# Substitutions in a nanobody directed at an acyl carrier protein

A lone tryptophan, set in a loop beside a helical surface rich in valine, marked the binding site on the target, an acyl carrier protein from Actinomycetes.

Target sequence: MNQAVNQVVISDKVVAVIAGMFETSPDLLEWDMRLVDDLGLDSTSALELLMRIEDETGIEFDDDTLEQRHFETVGSLVGYTLDQLKG

Starting nanobody: QVQLQESGGGLVQAGGSLRLSCAASGNISSLGSMGWYRQAPGKEREFVAGIVGPEYTSYADSVKGRFTISRDNAKNTVYLQMNSLKPEDTAVYYCAVMRLRDADSDEVVYYWGQGTQVTVSS

A model of the two together, with the target as the first chain:
């Protein structure tokens, strides 16, 4: 219960942050939706996205592990955030 | 509205295998988390396995290495492959969809299926 519940909370919060930042509904997002090509992420909005995720989840991202591939899709960013929950 | 329909339960001898399926329908996001819970007579409903996000799986210690959860996002369907079954696995198995109540909450809301009986004879 506790581990899976924490992952559900983190996953849904990240999806909600993405939806809110790009002015869409969480129900309209898909895991393989591309953050740059489909949603319009750029370098300025990428920094803001990370800050909002940290604020909402309480997770501190590790700059040493964060790579450009983690910003490819909705799913990759959620996956990276969940990886930080374990660390 | 979210509707969940389990299938694949039944009677099997110890050491055997079963595959449970759960099809979700209604107004659901393909991004929802899904899982399996079970409840044996006289016991509380307990977590079995869950899949969160695109590929994040978790398992109760009692089923690790024997059970595998998977999903087909195109069909909004989650599966539970149950191998090396033991009489202790006998229970009603419930599919669940799990959603955060809202972005400002840490409360998870559960949507449950009807349940499917799994009976493992010794």
């Amino acid at each position: 219960m506790n581990q899976a519940v924490n992952q559900v909370v983190i996953s849904d919060k990240v999806v909600a942050v993405i939806a809110g930042m790009f002015e869409t509904s969480p129900d309209l997002l898909e895991w393989d939706m591309r953050l740059v090509d489909d949603l319009g992420l750029d370098s300025t909005s990428a920094l803001e996205l990370l800050m909002r995720i940290e604020d909402e989840t309480g997770i501190e991202f590790d700059d040493d592990t964060l790579e450009q591939r983690h910003f490819e899709t909705v799913g990759s960013l959620v996956g990276y955030t969940l990886d930080q929950l374990k660390g | 509205q979210v509707q969940l329909q389990e299938s694949g339960g039944g009677l099997v001898q110890a050491g055997g295998s079963l595959r449970l399926s759960c099809a979700a329908s209604g107004n659901i996001s393909s991004l929802g988390s899904m899982g399996w819970y079970r409840q044996a007579p006289g016991k509380e409903r307990e977590f079995v396995a869950g899949i969160v996000g695109p590929e994040y799986t978790s398992y109760a210690d009692s089923v690790k290495g024997r059970f595998t959860i998977s999903r087909d996002n195109a069909k909004n369907t989650v599966y539970l492959q149950m191998n090396s079954l033991k009489p202790e696995d006998t229970a009603v198995y419930y599919c669940a969809v799990m959603r955060l109540r809202d972005a400002d909450s840490d409360e998870v809301v559960y949507y449950w299926g009807q349940g499917t009986q799994v009976t493992v004879s010794s």

All structures and binding outcomes were computed, not measured. Residues were numbered sequentially along each chain, without an antibody numbering scheme.

In the starting model, the binder's CDR1 loop lay against target V15 and the loop bearing W31. CDR2 reached target Q7, V8, W31 and L82, while CDR3 followed the target helix from V5 to K13. Each round modified the incumbent, the best design so far, and was compared with it.

## Round 1

Substituting S to D at position 58 (CDR2), R to T at position 99 and S to T at position 105 (both CDR3) appeared to impair predicted binding. Binder position 99 exchanged a salt bridge with target D27 for a hydrogen bond to D12, and the other two positions lost their faint contacts. The pose shifted, drawing binder L31 off target V15, L29 and E30, although no single substitution could be blamed.

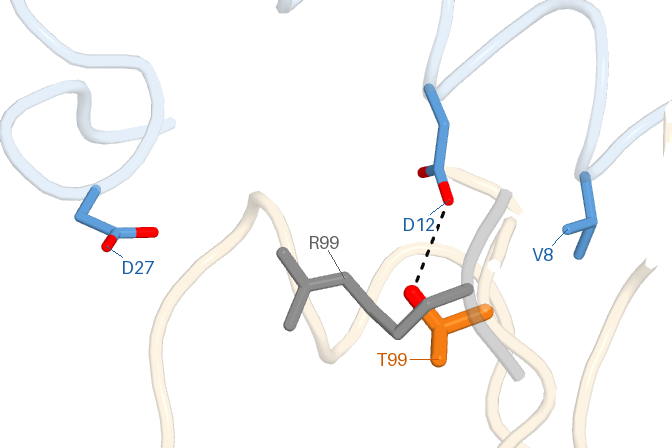
R to T at position 99, with the old side chain gray, the new one orange, and target V8, D12 and D27 blue. Dashes in these pictures mark polar contacts in a single prediction; the discussion ignores those that don't recur across predictions.

## Round 2

With L to K at position 100 and V to L at position 108, both in CDR3, binding was expected to be far poorer. Binder L100 had rested against target V9, D12 and K13, and binder V108 against target V5 and V8. The variant could not be placed reliably on the target, leaving the loss unexplained.

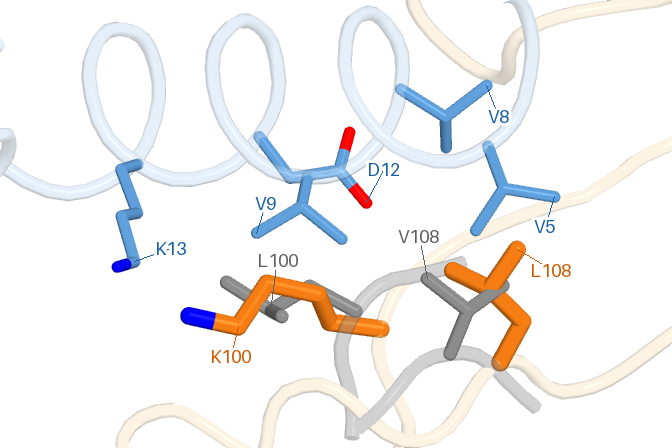
L to K at position 100 and V to L at position 108, with target V5, V8, V9, D12 and K13.

## Round 3

For R to F at position 99 in CDR3, the prediction was essentially no change from the incumbent, which was retained. The salt bridge to target D27 disappeared, and the ring only grazed target V8 and D12, suggesting that the charge pair had contributed little.

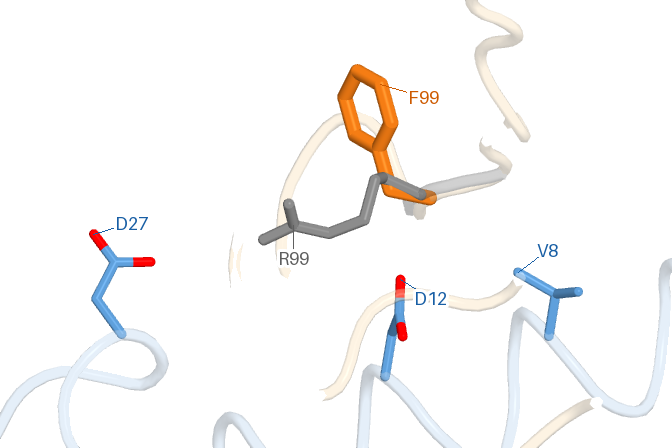
R to F at position 99, with target V8, D12 and D27.

## Round 4

Once the binder acquired L to T at position 31 (CDR1) and G to L at position 50 (CDR2), the complex was predicted to be more stable. The smaller T31 kept leucine's contacts with target V15, L29, E30 and W31. Binder L50 met target A4 and Q7, plausibly filling space that glycine had left empty. Binder V52 also moved from target Q7 and V8 to L82. Both substitutions were carried forward, their separate contributions unresolved.

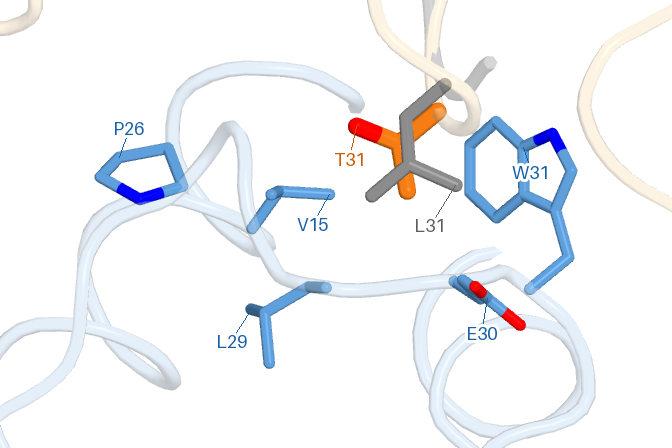
L to T at position 31, with target V15, L29, E30 and W31.

## Round 5

Modelled binding after T to L at position 31 (CDR1), G to Y at position 53 and S to D at position 58 (both CDR2) was weaker. Binder L31 touched the same residues as threonine, and D58 remained peripheral. Binder Y53 leaned on target W31, which glycine had scarcely reached, so the contacts did not account for the decline.

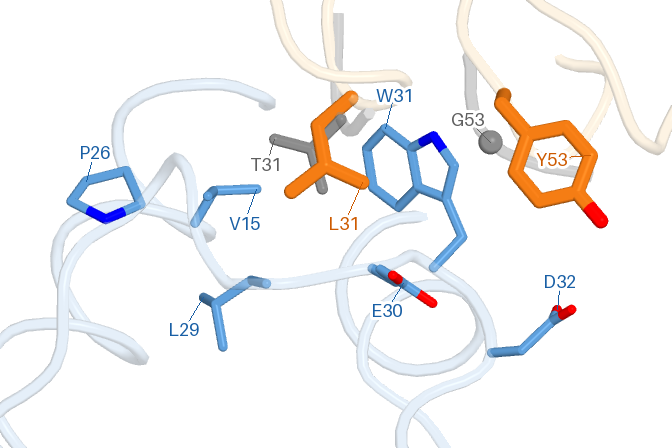
T to L at position 31 and G to Y at position 53, with target V15, L29, E30 and W31.

## Round 6

S to N at position 30 and G to M at position 32 were evaluated in CDR1, and this binder was predicted to bind about as strongly as the incumbent. Binder N30 kept a backbone hydrogen bond to target W31 but traded serine's bond to the L29 backbone for contact with E30. Despite its length, binder M32 only brushed target W31, as glycine had. Neither was kept.

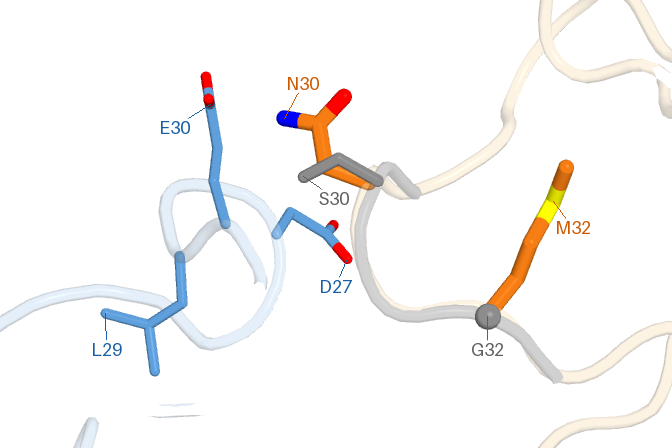
S to N at position 30 and G to M at position 32, with target D27, L29 and E30.

## Round 7

M to Y at position 98 in CDR3 appeared to impair predicted binding severely. Both side chains lay against target V8, while target Q7 passed from binder L50 to V52. These modest changes did not explain so large a loss, though a rigid ring may have fitted less well than flexible methionine.

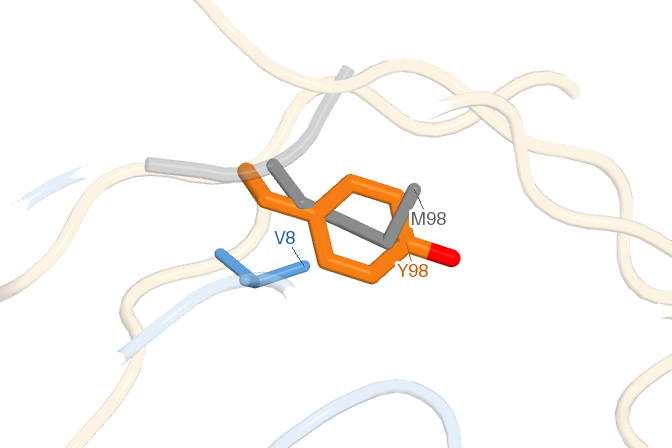
M to Y at position 98, with target V8.

## Round 8

With G to S at position 32 in CDR1, binding was expected to be comparable. Serine, like glycine, hardly reached target W31. A hydrogen bond arose between binder S58 and target Q7 without evident benefit, and the incumbent stood.

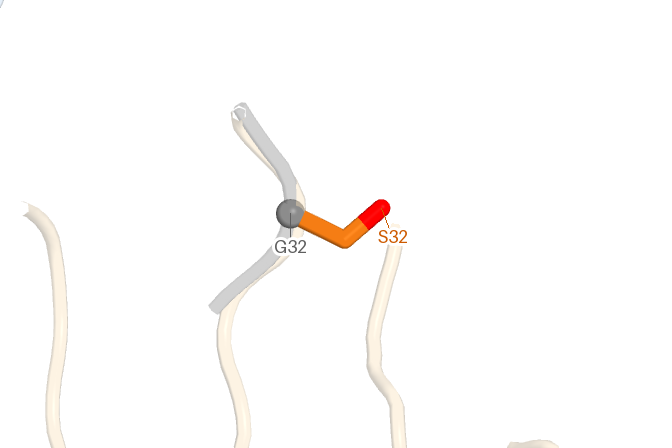
G to S at position 32, with no target residue near enough to be drawn.

## Round 9

For G to P at position 32 (CDR1), S to D at position 58 (CDR2) and V to L at position 108 (CDR3), the prediction was an improvement on the incumbent. Two marginal contacts firmed up: binder P32 settled against target W31, and binder D58 hydrogen-bonded to target Q7. The longer L108 covered target V9 as well as V5 and V8. Added nonpolar burial and a loop stiffened by proline were plausible causes, but neither was isolated. All three substitutions were carried forward.

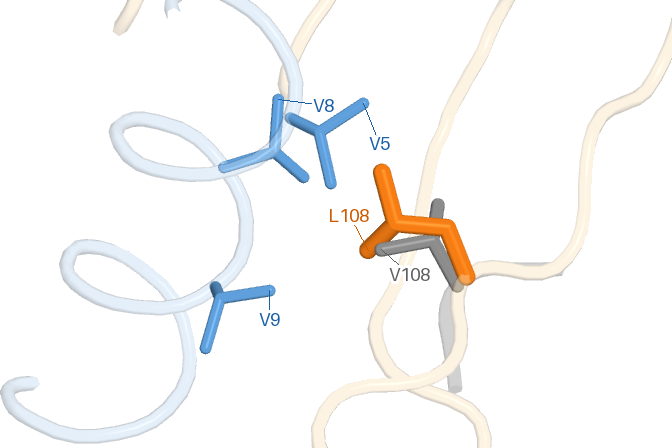
V to L at position 108, with target V5, V8 and V9.

## Round 10

Once the binder acquired L to M at position 50, E to D at position 55 (both CDR2) and L to F at position 100 (CDR3), the modelled complex was far less stable. Binder M50 kept target A4 but lost Q7, position 55 remained out of steady contact, and binder F100 preserved leucine's contacts. CDR1 lost interactions with target V15, L29 and W31, suggesting a disturbance that spread across the interface.

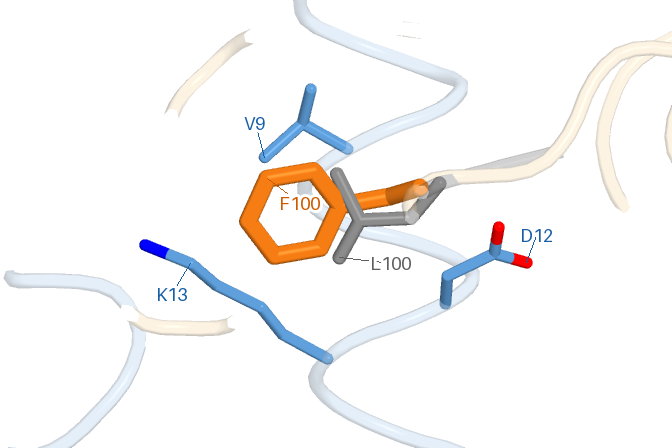
L to F at position 100, with target V9, D12 and K13.

## Round 11

Predicted binding after D to N at position 58 in CDR2 was weaker. The amide still hydrogen-bonded to target Q7, although binder Y56 lost its own bond to that residue. Because aspartate and asparagine are nearly the same size, the carboxylate's charge or its two acceptor oxygens probably mattered.

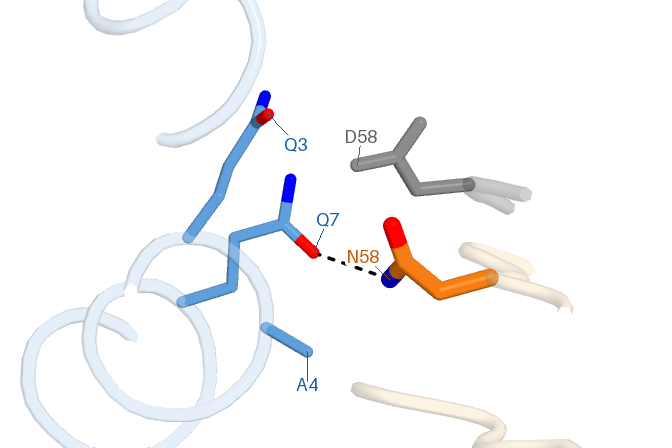
D to N at position 58, with target Q3, A4 and Q7.

## Round 12

R to Q at position 99 in CDR3 was evaluated, and its computed binding roughly matched that of the incumbent, which stayed. Arginine by now only skimmed target V8 and D12, and glutamine did likewise. As in round 3, the positive charge seemed dispensable.

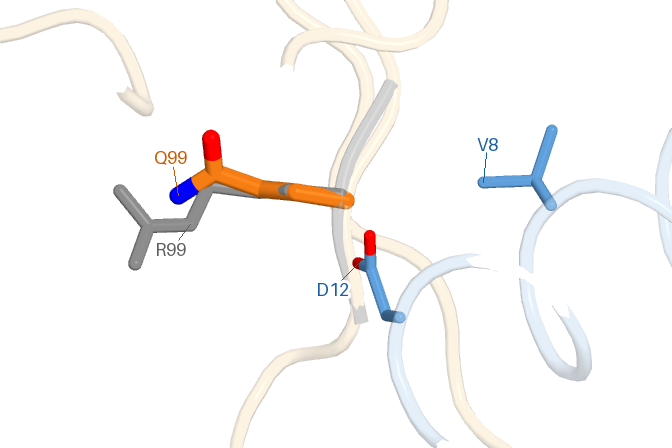
R to Q at position 99, with target V8 and D12.

## Round 13

Y to S at position 56 (CDR2), with L to R at position 100 and D to Y at position 106 (both CDR3), appeared to impair modelled binding greatly. Binder S56 gave up tyrosine's hydrogen bond to target Q7 and its packing against Q7 and L82. Binder R100 kept only the backbone bond to target D12, and binder Y106 forfeited the salt bridge to target K13. Any of these losses could have contributed.

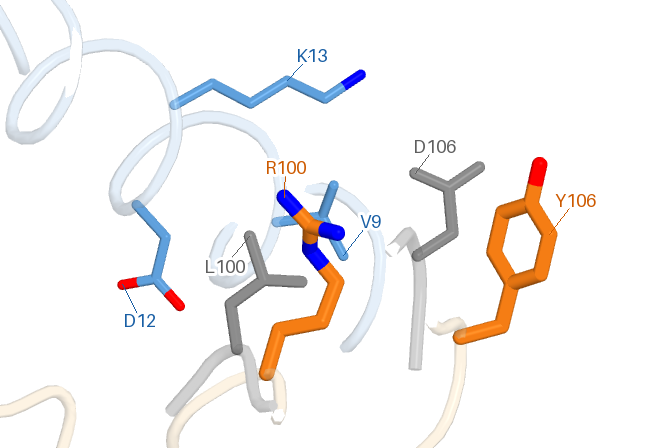
L to R at position 100 and D to Y at position 106, with target V9, D12 and K13.

## Round 14

With S to R at position 33 (CDR1) and Y to F at position 56 (CDR2), binding was expected to be far poorer. Binder R33 kept serine's contact with target V8, reached W31, hydrogen-bonded to S11 and formed a salt bridge with D12. Lacking a hydroxyl, binder F56 lost the hydrogen bond to target Q7 but reached D83 and K86. Meanwhile binder T31 left target V15 and binder L100 left target K13, so the new contacts may have displaced more useful ones.

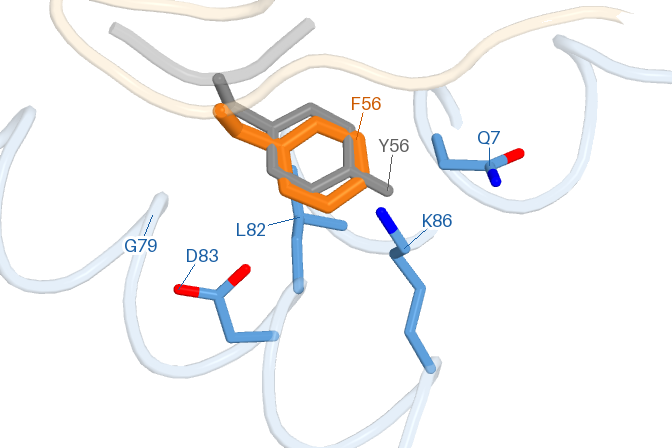
Y to F at position 56, with target Q7, L82, D83 and K86.

## Round 15

For L to K at position 100 in CDR3, the prediction was an improvement on the incumbent. Lysine retained the contacts with target V9, D12 and K13, including the backbone bond to D12. Its methylene chain probably stood in for leucine, while its charge may have complemented D12. Binder D106 and W112 gained contacts with target V9 and M1, respectively, although binder Y56 lost its hydrogen bond to target Q7.

K100 was carried forward alongside L108. The same pair had fared far worse in round 2, suggesting that its value depended on the intervening CDR1 and CDR2 substitutions.

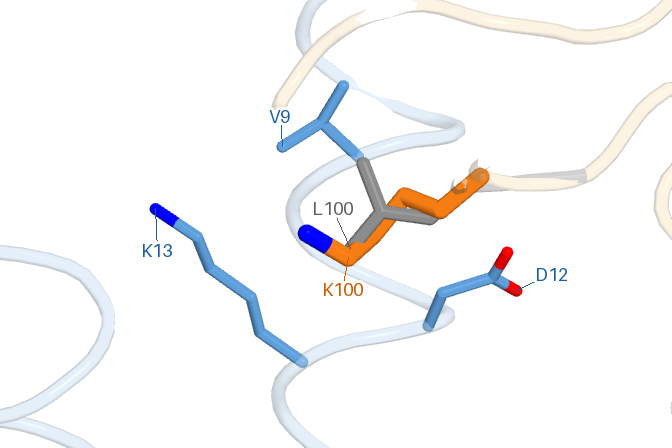
L to K at position 100, with target V9, D12 and K13.

## Round 16

Once the binder acquired T to L at position 31 in CDR1, the complex was predicted to be less stable. Leucine met the same target residues, V15, L29, E30 and W31, but binder P32 parted from target W31, and framework Y37 and W112 from target M1. This isolated reversion favored threonine, perhaps because its smaller size let the binder sit closer.

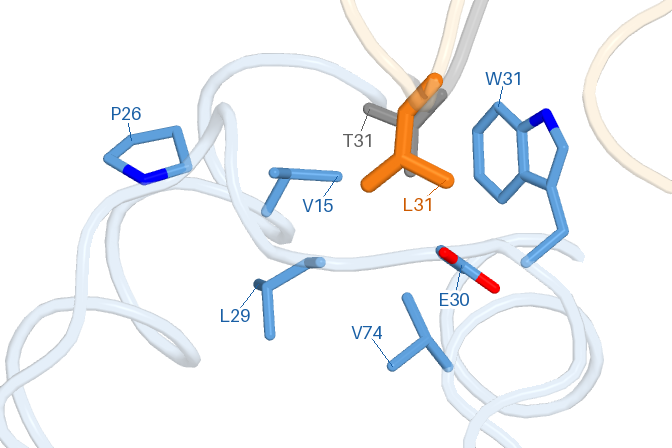
T to L at position 31, with target V15, L29, E30 and W31.

## Round 17

Computed binding after S to V at position 30 (CDR1), Y to F at position 56 (CDR2) and L to A at position 108 (CDR3) was much weaker. Binder V30 touched target E30 but had no hydroxyl to bond with the D27 and L29 backbone. Binder F56 added target D83 to tyrosine's contacts, whereas the short A108 kept target V5 and lost V8 and V9. Both polar anchoring and nonpolar burial probably suffered.

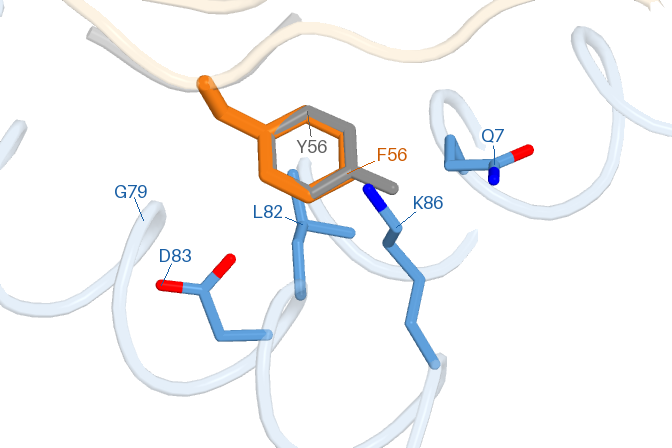
Y to F at position 56, with target Q7, L82, D83 and K86.

## Round 18

G to I at position 53 in CDR2 was evaluated, and this binder was predicted to bind more weakly than the incumbent. Where glycine had grazed target W31, isoleucine pressed against W31 and G75, and binder P54 lost G75. The branched side chain may have crowded its neighbor or strained the loop.

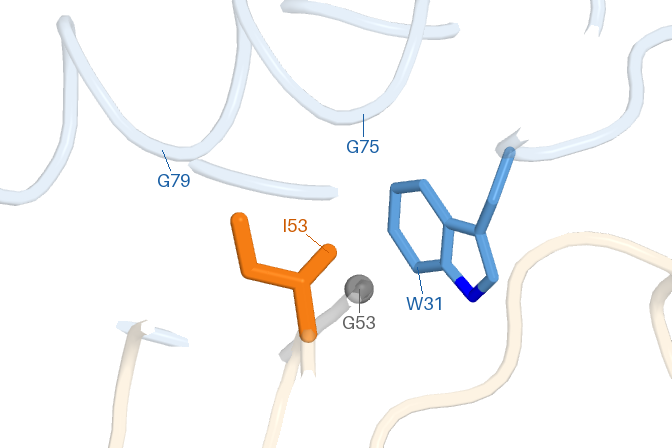
G to I at position 53, with target W31, G75 and G79.

## Final design and preferences of the target

The best design came from round 15 and was predicted to bind far better than the start, with a confidently modelled interface. Its new residues were T31, P32, L50, D58, K100 and L108.

Final sequence: QVQLQESGGGLVQAGGSLRLSCAASGNISSTPSMGWYRQAPGKEREFVALIVGPEYTDYADSVKGRFTISRDNAKNTVYLQMNSLKPEDTAVYYCAVMRKRDADSDELVYYWGQGTQVTVSS

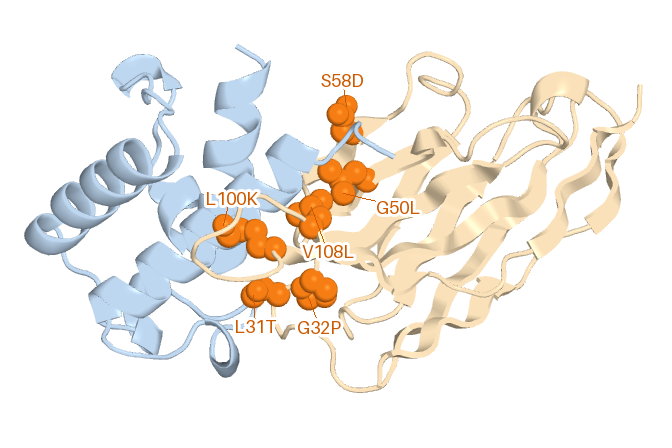
The final complex, with the target pale blue, the binder pale orange, and side chains differing from the start as orange spheres.

Along the target helix from V5 to K13, the predictions favored long, nonaromatic binder side chains: M98 and L108 over the valines, and K100 beside target D12 once the other substitutions were present. Binder D106 supplied an acidic partner for target K13. At the target's W31 loop, they favored compact binder residues, with T31 preferred to leucine, P32 against the ring, a small polar residue at position 30 and glycine at 53. Around target Q7 and L82, the preferred binder combined aliphatic L50, aromatic Y56 and acidic D58. Binder position 99 tolerated phenylalanine or glutamine.

The predictions disfavored tyrosine at binder position 98, bulk at 53 and asparagine at 58. Binders carrying R33, F100, R100, A108 or a replacement for Y56 also fared poorly, although these were seen only in combinations. Extra contacts alone did not ensure better predicted binding, and every variant in which binder position 31 was seen to leave target V15 was disfavored.